# Side-chain recognition between a nanobody and ribosomal protein uS11

The target is small ribosomal subunit protein uS11.

Target sequence: MISRLILHVLCTHNNTILSLTNYKGMILDWCSSGRSGFKCAKKSSTYAYQISTERICRKITSLGFKSIDVKIKGLGSGRDIVTRTILNMGISISSLSDITPTPHNGCRPKKKRRT

Starting nanobody, numbered sequentially along the chain: QVQLVESGGGLVQAGGSLRLSCAASRSTFNIIFMGWYRQAPGKQRELVADIFGEDGTDYADSVKGRFTIARDNAKNTAYLQMNSLKPEDTAVYYCNAIYLGRELNELWGQGTQVTVSS

All structures and binding outcomes here come from prediction, and none is measured.

## D58L + R102L

The candidate D58L + R102L ranks worse than the starting nanobody, which remains the parent sequence. In the binder, Asp58 of CDR2 only grazes target Gly34, while Arg102 of CDR3 has a backbone hydrogen bond with target Lys71. The leucines replace charges with hydrocarbon, but no reliable pose emerges to show which change matters.

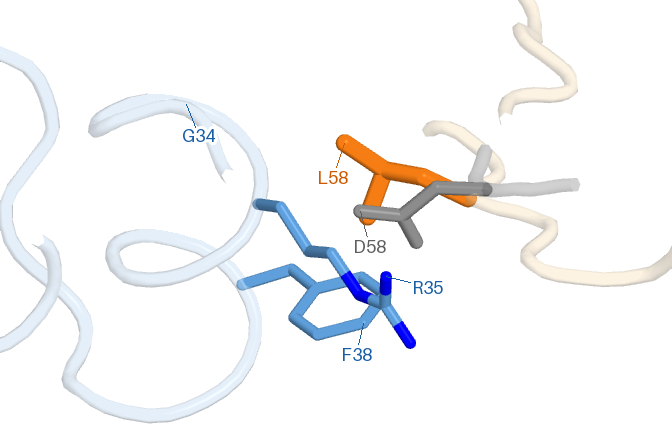
D58L near target Gly34, Arg35 and Phe38, with the old side chain gray, the new one orange and target residues blue. These views use one predicted model apiece and draw its polar contacts as dashes; the description keeps to bonds found in a majority of the models.

## F52T + G56R

With F52T + G56R, both in CDR2, the nanobody is a better predicted binder. Phe52 lay against target Ile17, Trp30, Ser32 and Arg35; the smaller threonine meets Trp30 and Ser36, which Arg56 just brushes. The pose shifts, bringing binder Ile32 onto target Trp30 and binder Asp50 and Asp58 onto target Ser36, the former through a hydrogen bond. Removing the ring may allow this reseating, although neither substitution is tested alone. Both enter the parent sequence.

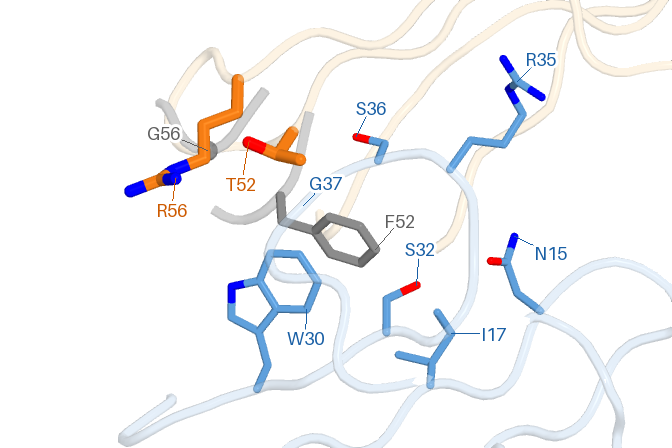
F52T + G56R with target Ile17, Trp30, Ser32, Arg35 and Ser36.

## D58S + L104W + E106Q

D58S + L104W + E106Q is predicted to diminish binding sharply and is discarded. In the parent sequence, CDR3's Leu104 nestles against target His8, Val9, Leu10, Ile17 and Ser19, a strand surface where tryptophan may be too bulky. The other substitutions neutralize Asp58, which pairs with target Lys39, and Glu106, which rests on target Thr12. Without a dependable pose, the cause stays open.

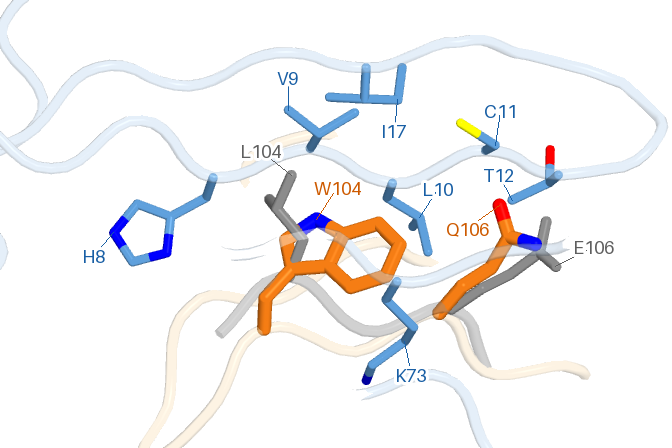
L104W + E106Q, laid onto the parent's pose, near target His8, Leu10, Thr12 and Ile17.

## I32P + L100R

The candidate I32P + L100R ranks far worse and is dropped. Ile32 in CDR1 and Leu100 in CDR3 both touch target Ile27, and they also reach target Trp30 and His8, respectively. Proline constrains the backbone and arginine brings charge to a largely nonpolar patch. Either could be responsible, but the model settles on no clear arrangement.

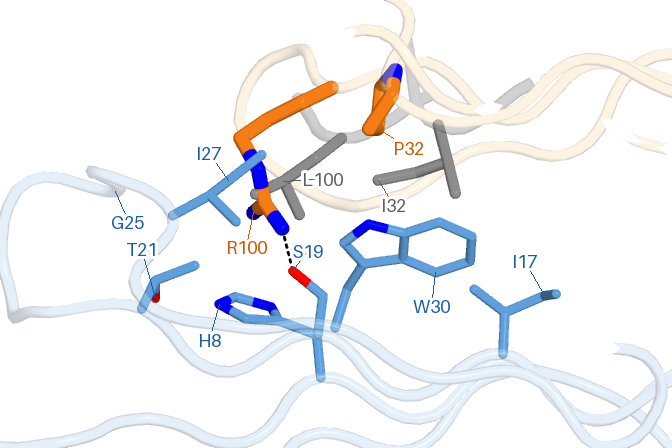
I32P + L100R beside target His8, Ile27 and Trp30.

## T52N + D58N + N105T

T52N + D58N + N105T underperforms in silico, so the parent sequence stands. The substitutions put at risk Thr52's packing on target Trp30 and Ser36, Asp58's salt bridge to target Lys39, and Asn105's hydrogen bond to target Lys73. Similar polar groups can differ in reach and charge, though the uncertain pose reveals no specific loss.

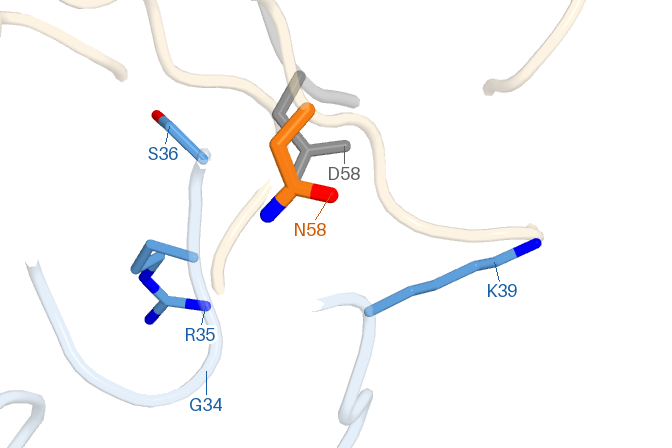
D58N near target Gly34, Arg35, Ser36 and Lys39.

## I32V + R56Y + L100F

Carrying I32V + R56Y + L100F, the nanobody is much less likely to bind, by the model. Valine shortens one side chain facing target Ile27 while phenylalanine enlarges another, and tyrosine replaces an arginine that hardly reaches target Ser36. The placement is too uncertain to separate these effects, and none is kept.

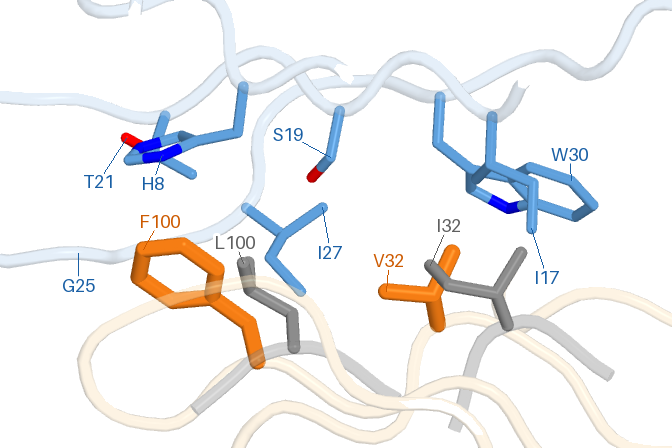
I32V + L100F with target His8, Thr21, Ile27 and Trp30.

## D50N + E106Q

D50N + E106Q yields a far poorer predicted binder, with no trustworthy pose, and is rejected. Asp50 in CDR2 hydrogen-bonds to target Ser36, and Glu106 in CDR3 lies on target Thr12. Amides preserve their shapes but remove their negative charges, which may matter against a target so rich in lysine and arginine.

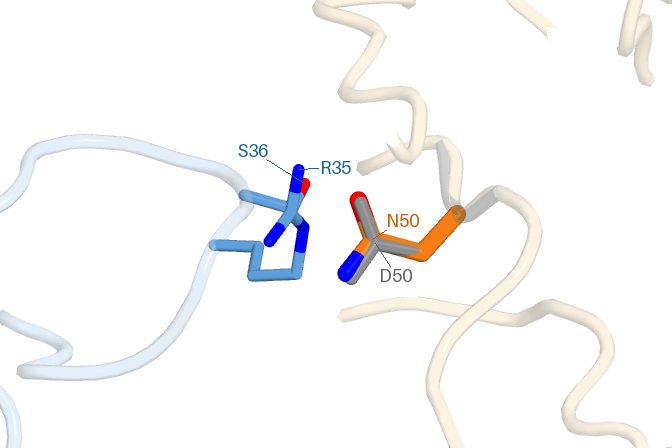
D50N, laid onto the parent's pose, beside target Arg35 and Ser36.

## D58W + E103Y

The pair D58W + E103Y ranks worse and is set aside. Binder Asp58 and Glu103 form salt bridges with target Lys39 and Lys73, respectively, and Glu103 also touches target Ile99. Aromatic rings cannot make those ion pairs and need more room. This is a plausible cost, although the candidate has no reliable pose.

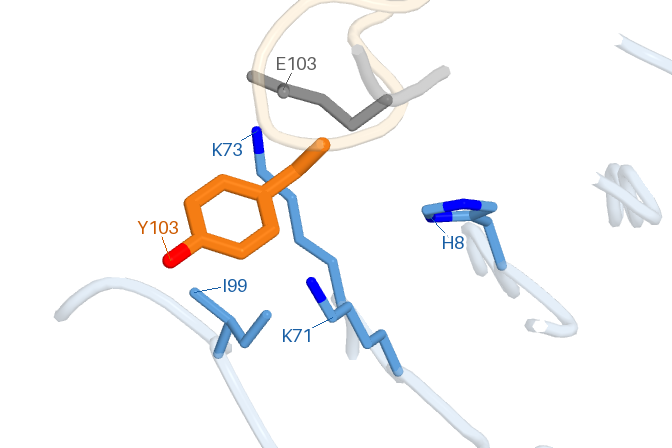
E103Y among target His8, Lys71, Lys73 and Ile99.

## T28D + I32Y

T28D + I32Y, both in CDR1, outperforms the parent sequence in silico and replaces it. Tyr32 keeps isoleucine's contacts with target Ile27 and Trp30 and extends to Ser19, forming a hydrogen bond. A ring tipped with a hydroxyl appears well suited to this mixed surface. Position 28 makes no lasting contact either way, though its new charge could contribute. Elsewhere, binder Asp50 gains target Arg35, while binder Asp58 loses its bridge to target Lys39.

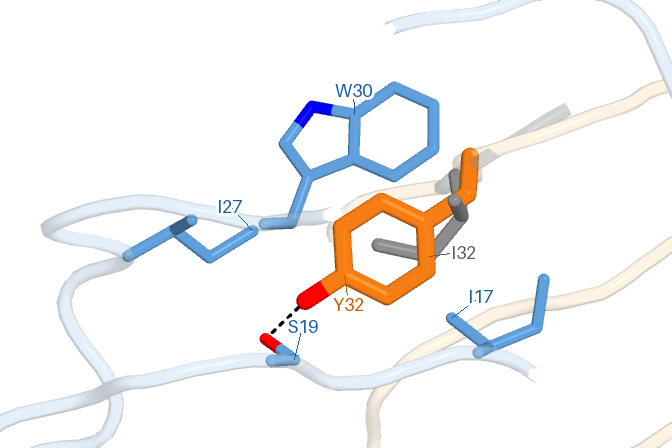
I32Y with target Ile17, Ser19, Ile27 and Trp30.

## Y32F + E103R + L104I

The combination Y32F + E103R + L104I is predicted to diminish binding greatly and goes no further. Phe32 lacks the hydroxyl that bonds to target Ser19. Arg103 places a positive charge where glutamate paired with target Lys73, and Ile104 branches closer to the backbone than the leucine lying on the target's strands. Each is a possible liability, but no firm pose distinguishes them.

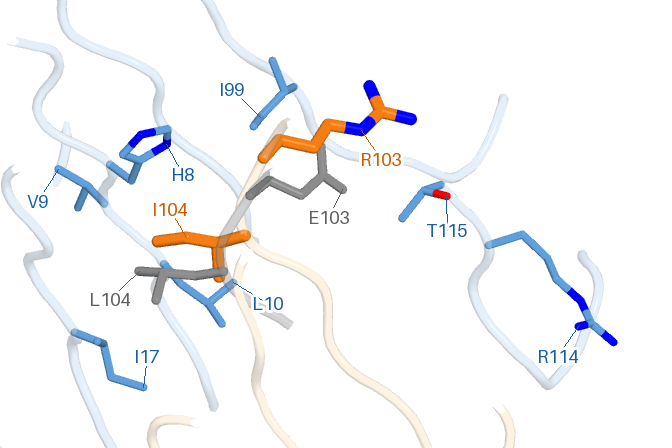
E103R + L104I near target His8, Val9, Leu10, Ile17 and Ile99.

## N30Y + E103D + L104M

N30Y + E103D + L104M makes binding more likely, by the model, and becomes the parent sequence. Tyr30 in CDR1 meets target Ile27, as asparagine did. The shorter Asp103 pairs with target Lys71 in place of Lys73 and still touches Ile99. Met104 preserves leucine's contacts, including the backbone hydrogen bond to target Lys73. A broader ring or a more pliable side chain may improve the fit, but these similar contacts do not explain the gain.

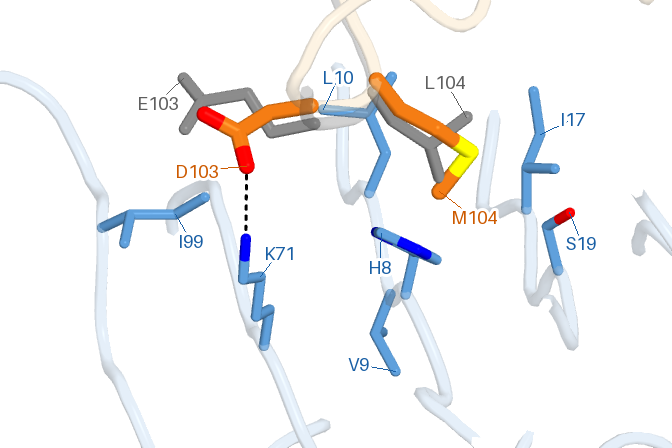
E103D + L104M with target His8, Leu10, Ile17, Ser19, Lys71 and Ile99.

## D58N + L100F

With D58N + L100F, the candidate ranks about level with the parent sequence, which is retained. Where Leu100 touches only target Ile27, phenylalanine also covers His8, Thr21 and Gly25. Asn58 hydrogen-bonds to the backbone of target Arg35 but gives up Ser36 and the Lys39 salt bridge, which the parent had regained. Binder Asp50 also loses a bridge to target Arg35, while binder Asp103 gains one to target Lys73. Gains and losses may cancel.

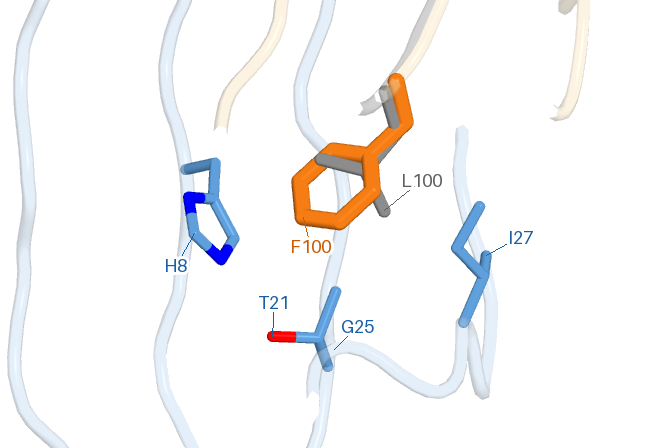
L100F against target His8, Thr21, Gly25 and Ile27.

## Y32M + R56I + D58N

Y32M + R56I + D58N underperforms badly in silico and is not adopted. Met32 reaches target Ile17, Ser19 and Trp30, but loses Ile27 and the hydrogen bond to Ser19. In CDR2, Arg56 had lain along target Gly37 and Phe38, and Asp58 had engaged Ser36 and Lys39; neither replacement holds a steady contact. Loosening both binder loops together probably accounts for the large drop.

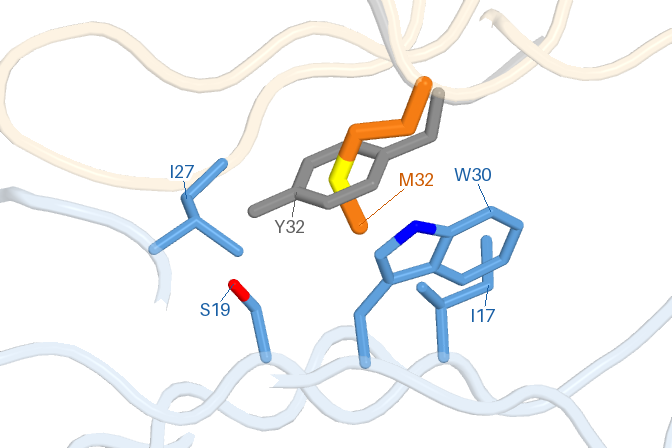
Y32M beside target Ile17, Ser19, Ile27 and Trp30.

## F29I + L100F + G101L

The set F29I + L100F + G101L is predicted to boost binding and is carried forward. Phe100 again spreads from target Ile27 across His8, Thr21 and Gly25, this time with Asp58 retained. Binder Tyr30 gains packing and a hydrogen bond with target Trp30, and binder Asp103 pairs with target Lys73. Positions 29 and 101 have no persistent target contact before or after. The wider aromatic contact is a likely contributor, but these substitutions may also shape the loops.

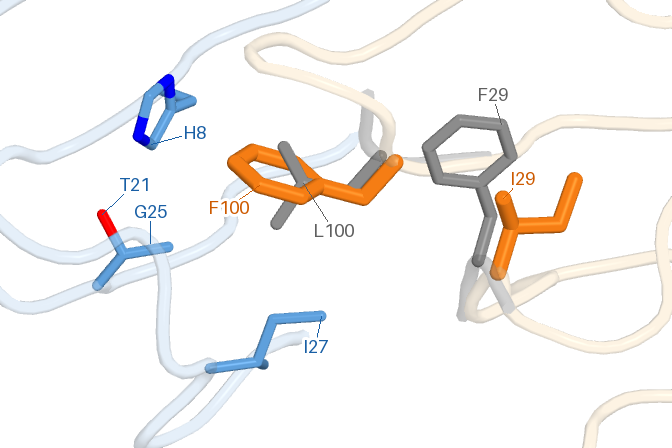
F29I + L100F, with target His8, Thr21, Gly25 and Ile27.

## Y32L + F33L + D103E

Y32L + F33L + D103E gives a poorer predicted binder, leaving the parent sequence in place. Leu32 loses target Ser19. Phe33 in CDR1 spans target Ile17, Trp30, Ser32, Ser36 and Gly37, whereas leucine keeps only Trp30. Binder Tyr30 and Asp50 also lose their hydrogen bonds to the target. Because Glu103 preserves aspartate's contacts, the CDR1 changes are the likelier cause.

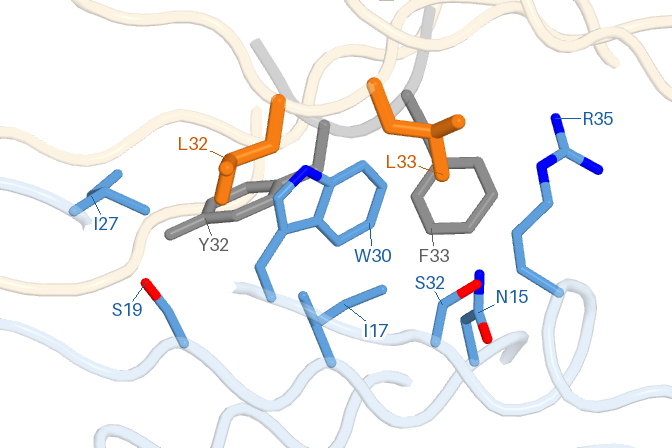
Y32L + F33L with target Ile17, Ser19, Ile27, Trp30 and Ser32.

## F33I + G53D

F33I + G53D leaves predicted binding essentially unchanged and is not kept. Ile33, like leucine, retains only target Trp30. Asp53 in CDR2 adds packing and a hydrogen bond to that tryptophan, where glycine had no steady contact, while binder Tyr30 lets go of it. The new contact may compensate, or Phe33 may matter less than its broad footprint suggests.

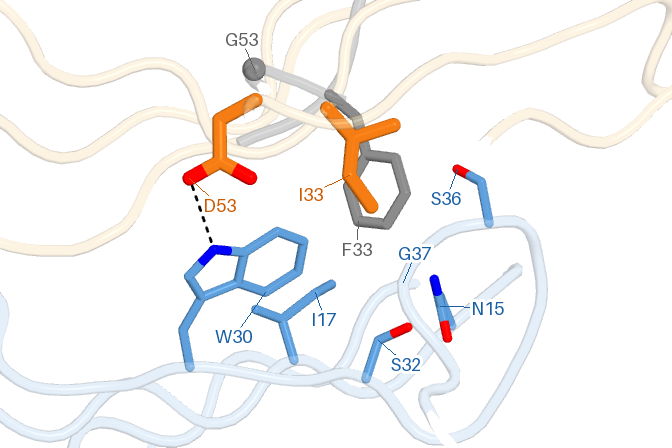
F33I + G53D near target Ile17, Trp30, Ser32, Ser36 and Gly37.

## E54D + D58N

The CDR2 pair E54D + D58N performs about as well in silico as the parent sequence, which stays. Shortening Glu54 removes a marginal touch on target Trp30. Asp58 now bridges to target Arg35 and rests on Ser36, whereas asparagine only skims them, and binder Phe33 loses target Gly37. The level result suggests that this salt bridge is dispensable here.

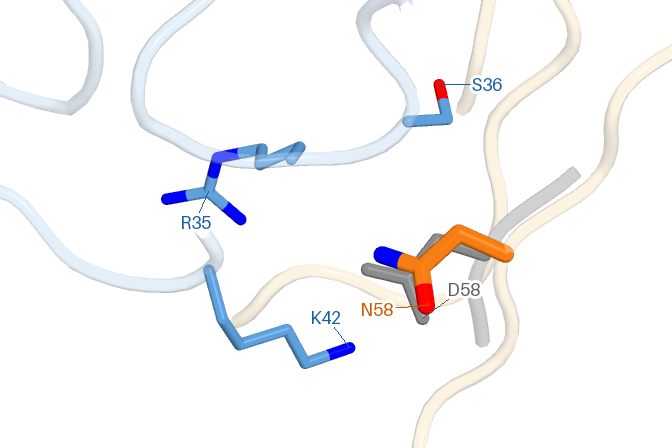
D58N beside target Arg35, Ser36 and Lys42.

## D103Q + M104N

After D103Q + M104N, the nanobody ranks far worse, and both substitutions are rejected. Gln103 reduces the salt bridge with target Lys73 to a neutral hydrogen bond. Asn104 adds hydrogen bonds to target Ser19 and the His8 backbone, but loses Val9 and Ile17. Polar groups must shed water to enter an interface, so the new bonds probably fail to repay the lost charge pairing and nonpolar packing.

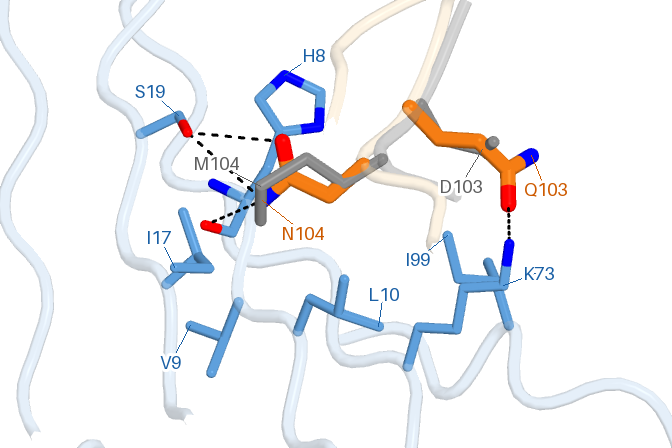
D103Q + M104N among target His8, Val9, Leu10, Ile17, Ser19 and Lys73.

## The best design and what uS11 favors

The best design is the candidate that introduced F29I + L100F + G101L, and it also inherits F52T + G56R, T28D + I32Y and N30Y + E103D + L104M. It ranks far better than the starting nanobody, and its interface is predicted with confidence.

Final sequence: QVQLVESGGGLVQAGGSLRLSCAASRSDIYIYFMGWYRQAPGKQRELVADITGEDRTDYADSVKGRFTIARDNAKNTAYLQMNSLKPEDTAVYYCNAIYFLRDMNELWGQGTQVTVSS

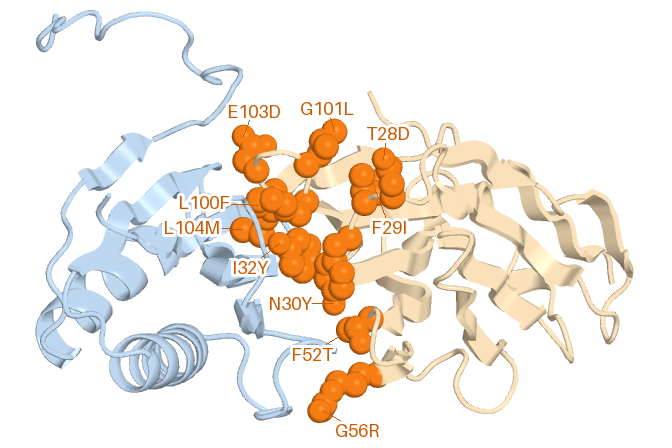
The final complex, with the target pale blue, the binder pale orange and side chains that differ from the start as orange spheres.

The predictions favor aromatic residues around target Ile27 and Trp30: binder Tyr30, Phe100 and Tyr32, whose hydroxyl also reaches target Ser19. Binder Phe33 extends this surface, although isoleucine is tolerated alongside Asp53. At binder position 104, they favor leucine or methionine against the strand surface around target Leu10 and Ile17, with a backbone hydrogen bond to target Lys73.

The preferred polar contacts are an acid at binder position 103 facing target Lys73 or Lys71, binder Asn105 bonding to target Lys73, and binder Asp50 bonding to target Ser36. The favored CDR2 also carries a small Thr52 against target Trp30 and Arg56 along the target's Gly37–Lys39 loop. Binder Asp58 can give way to asparagine in some backgrounds.

The predictions argue against removing the acids at binder positions 50, 103 and 106, replacing Tyr32, or placing a bulky, beta-branched or polar side chain at 104. These preferences all come from combined substitutions, so each is an inference about what this surface prefers.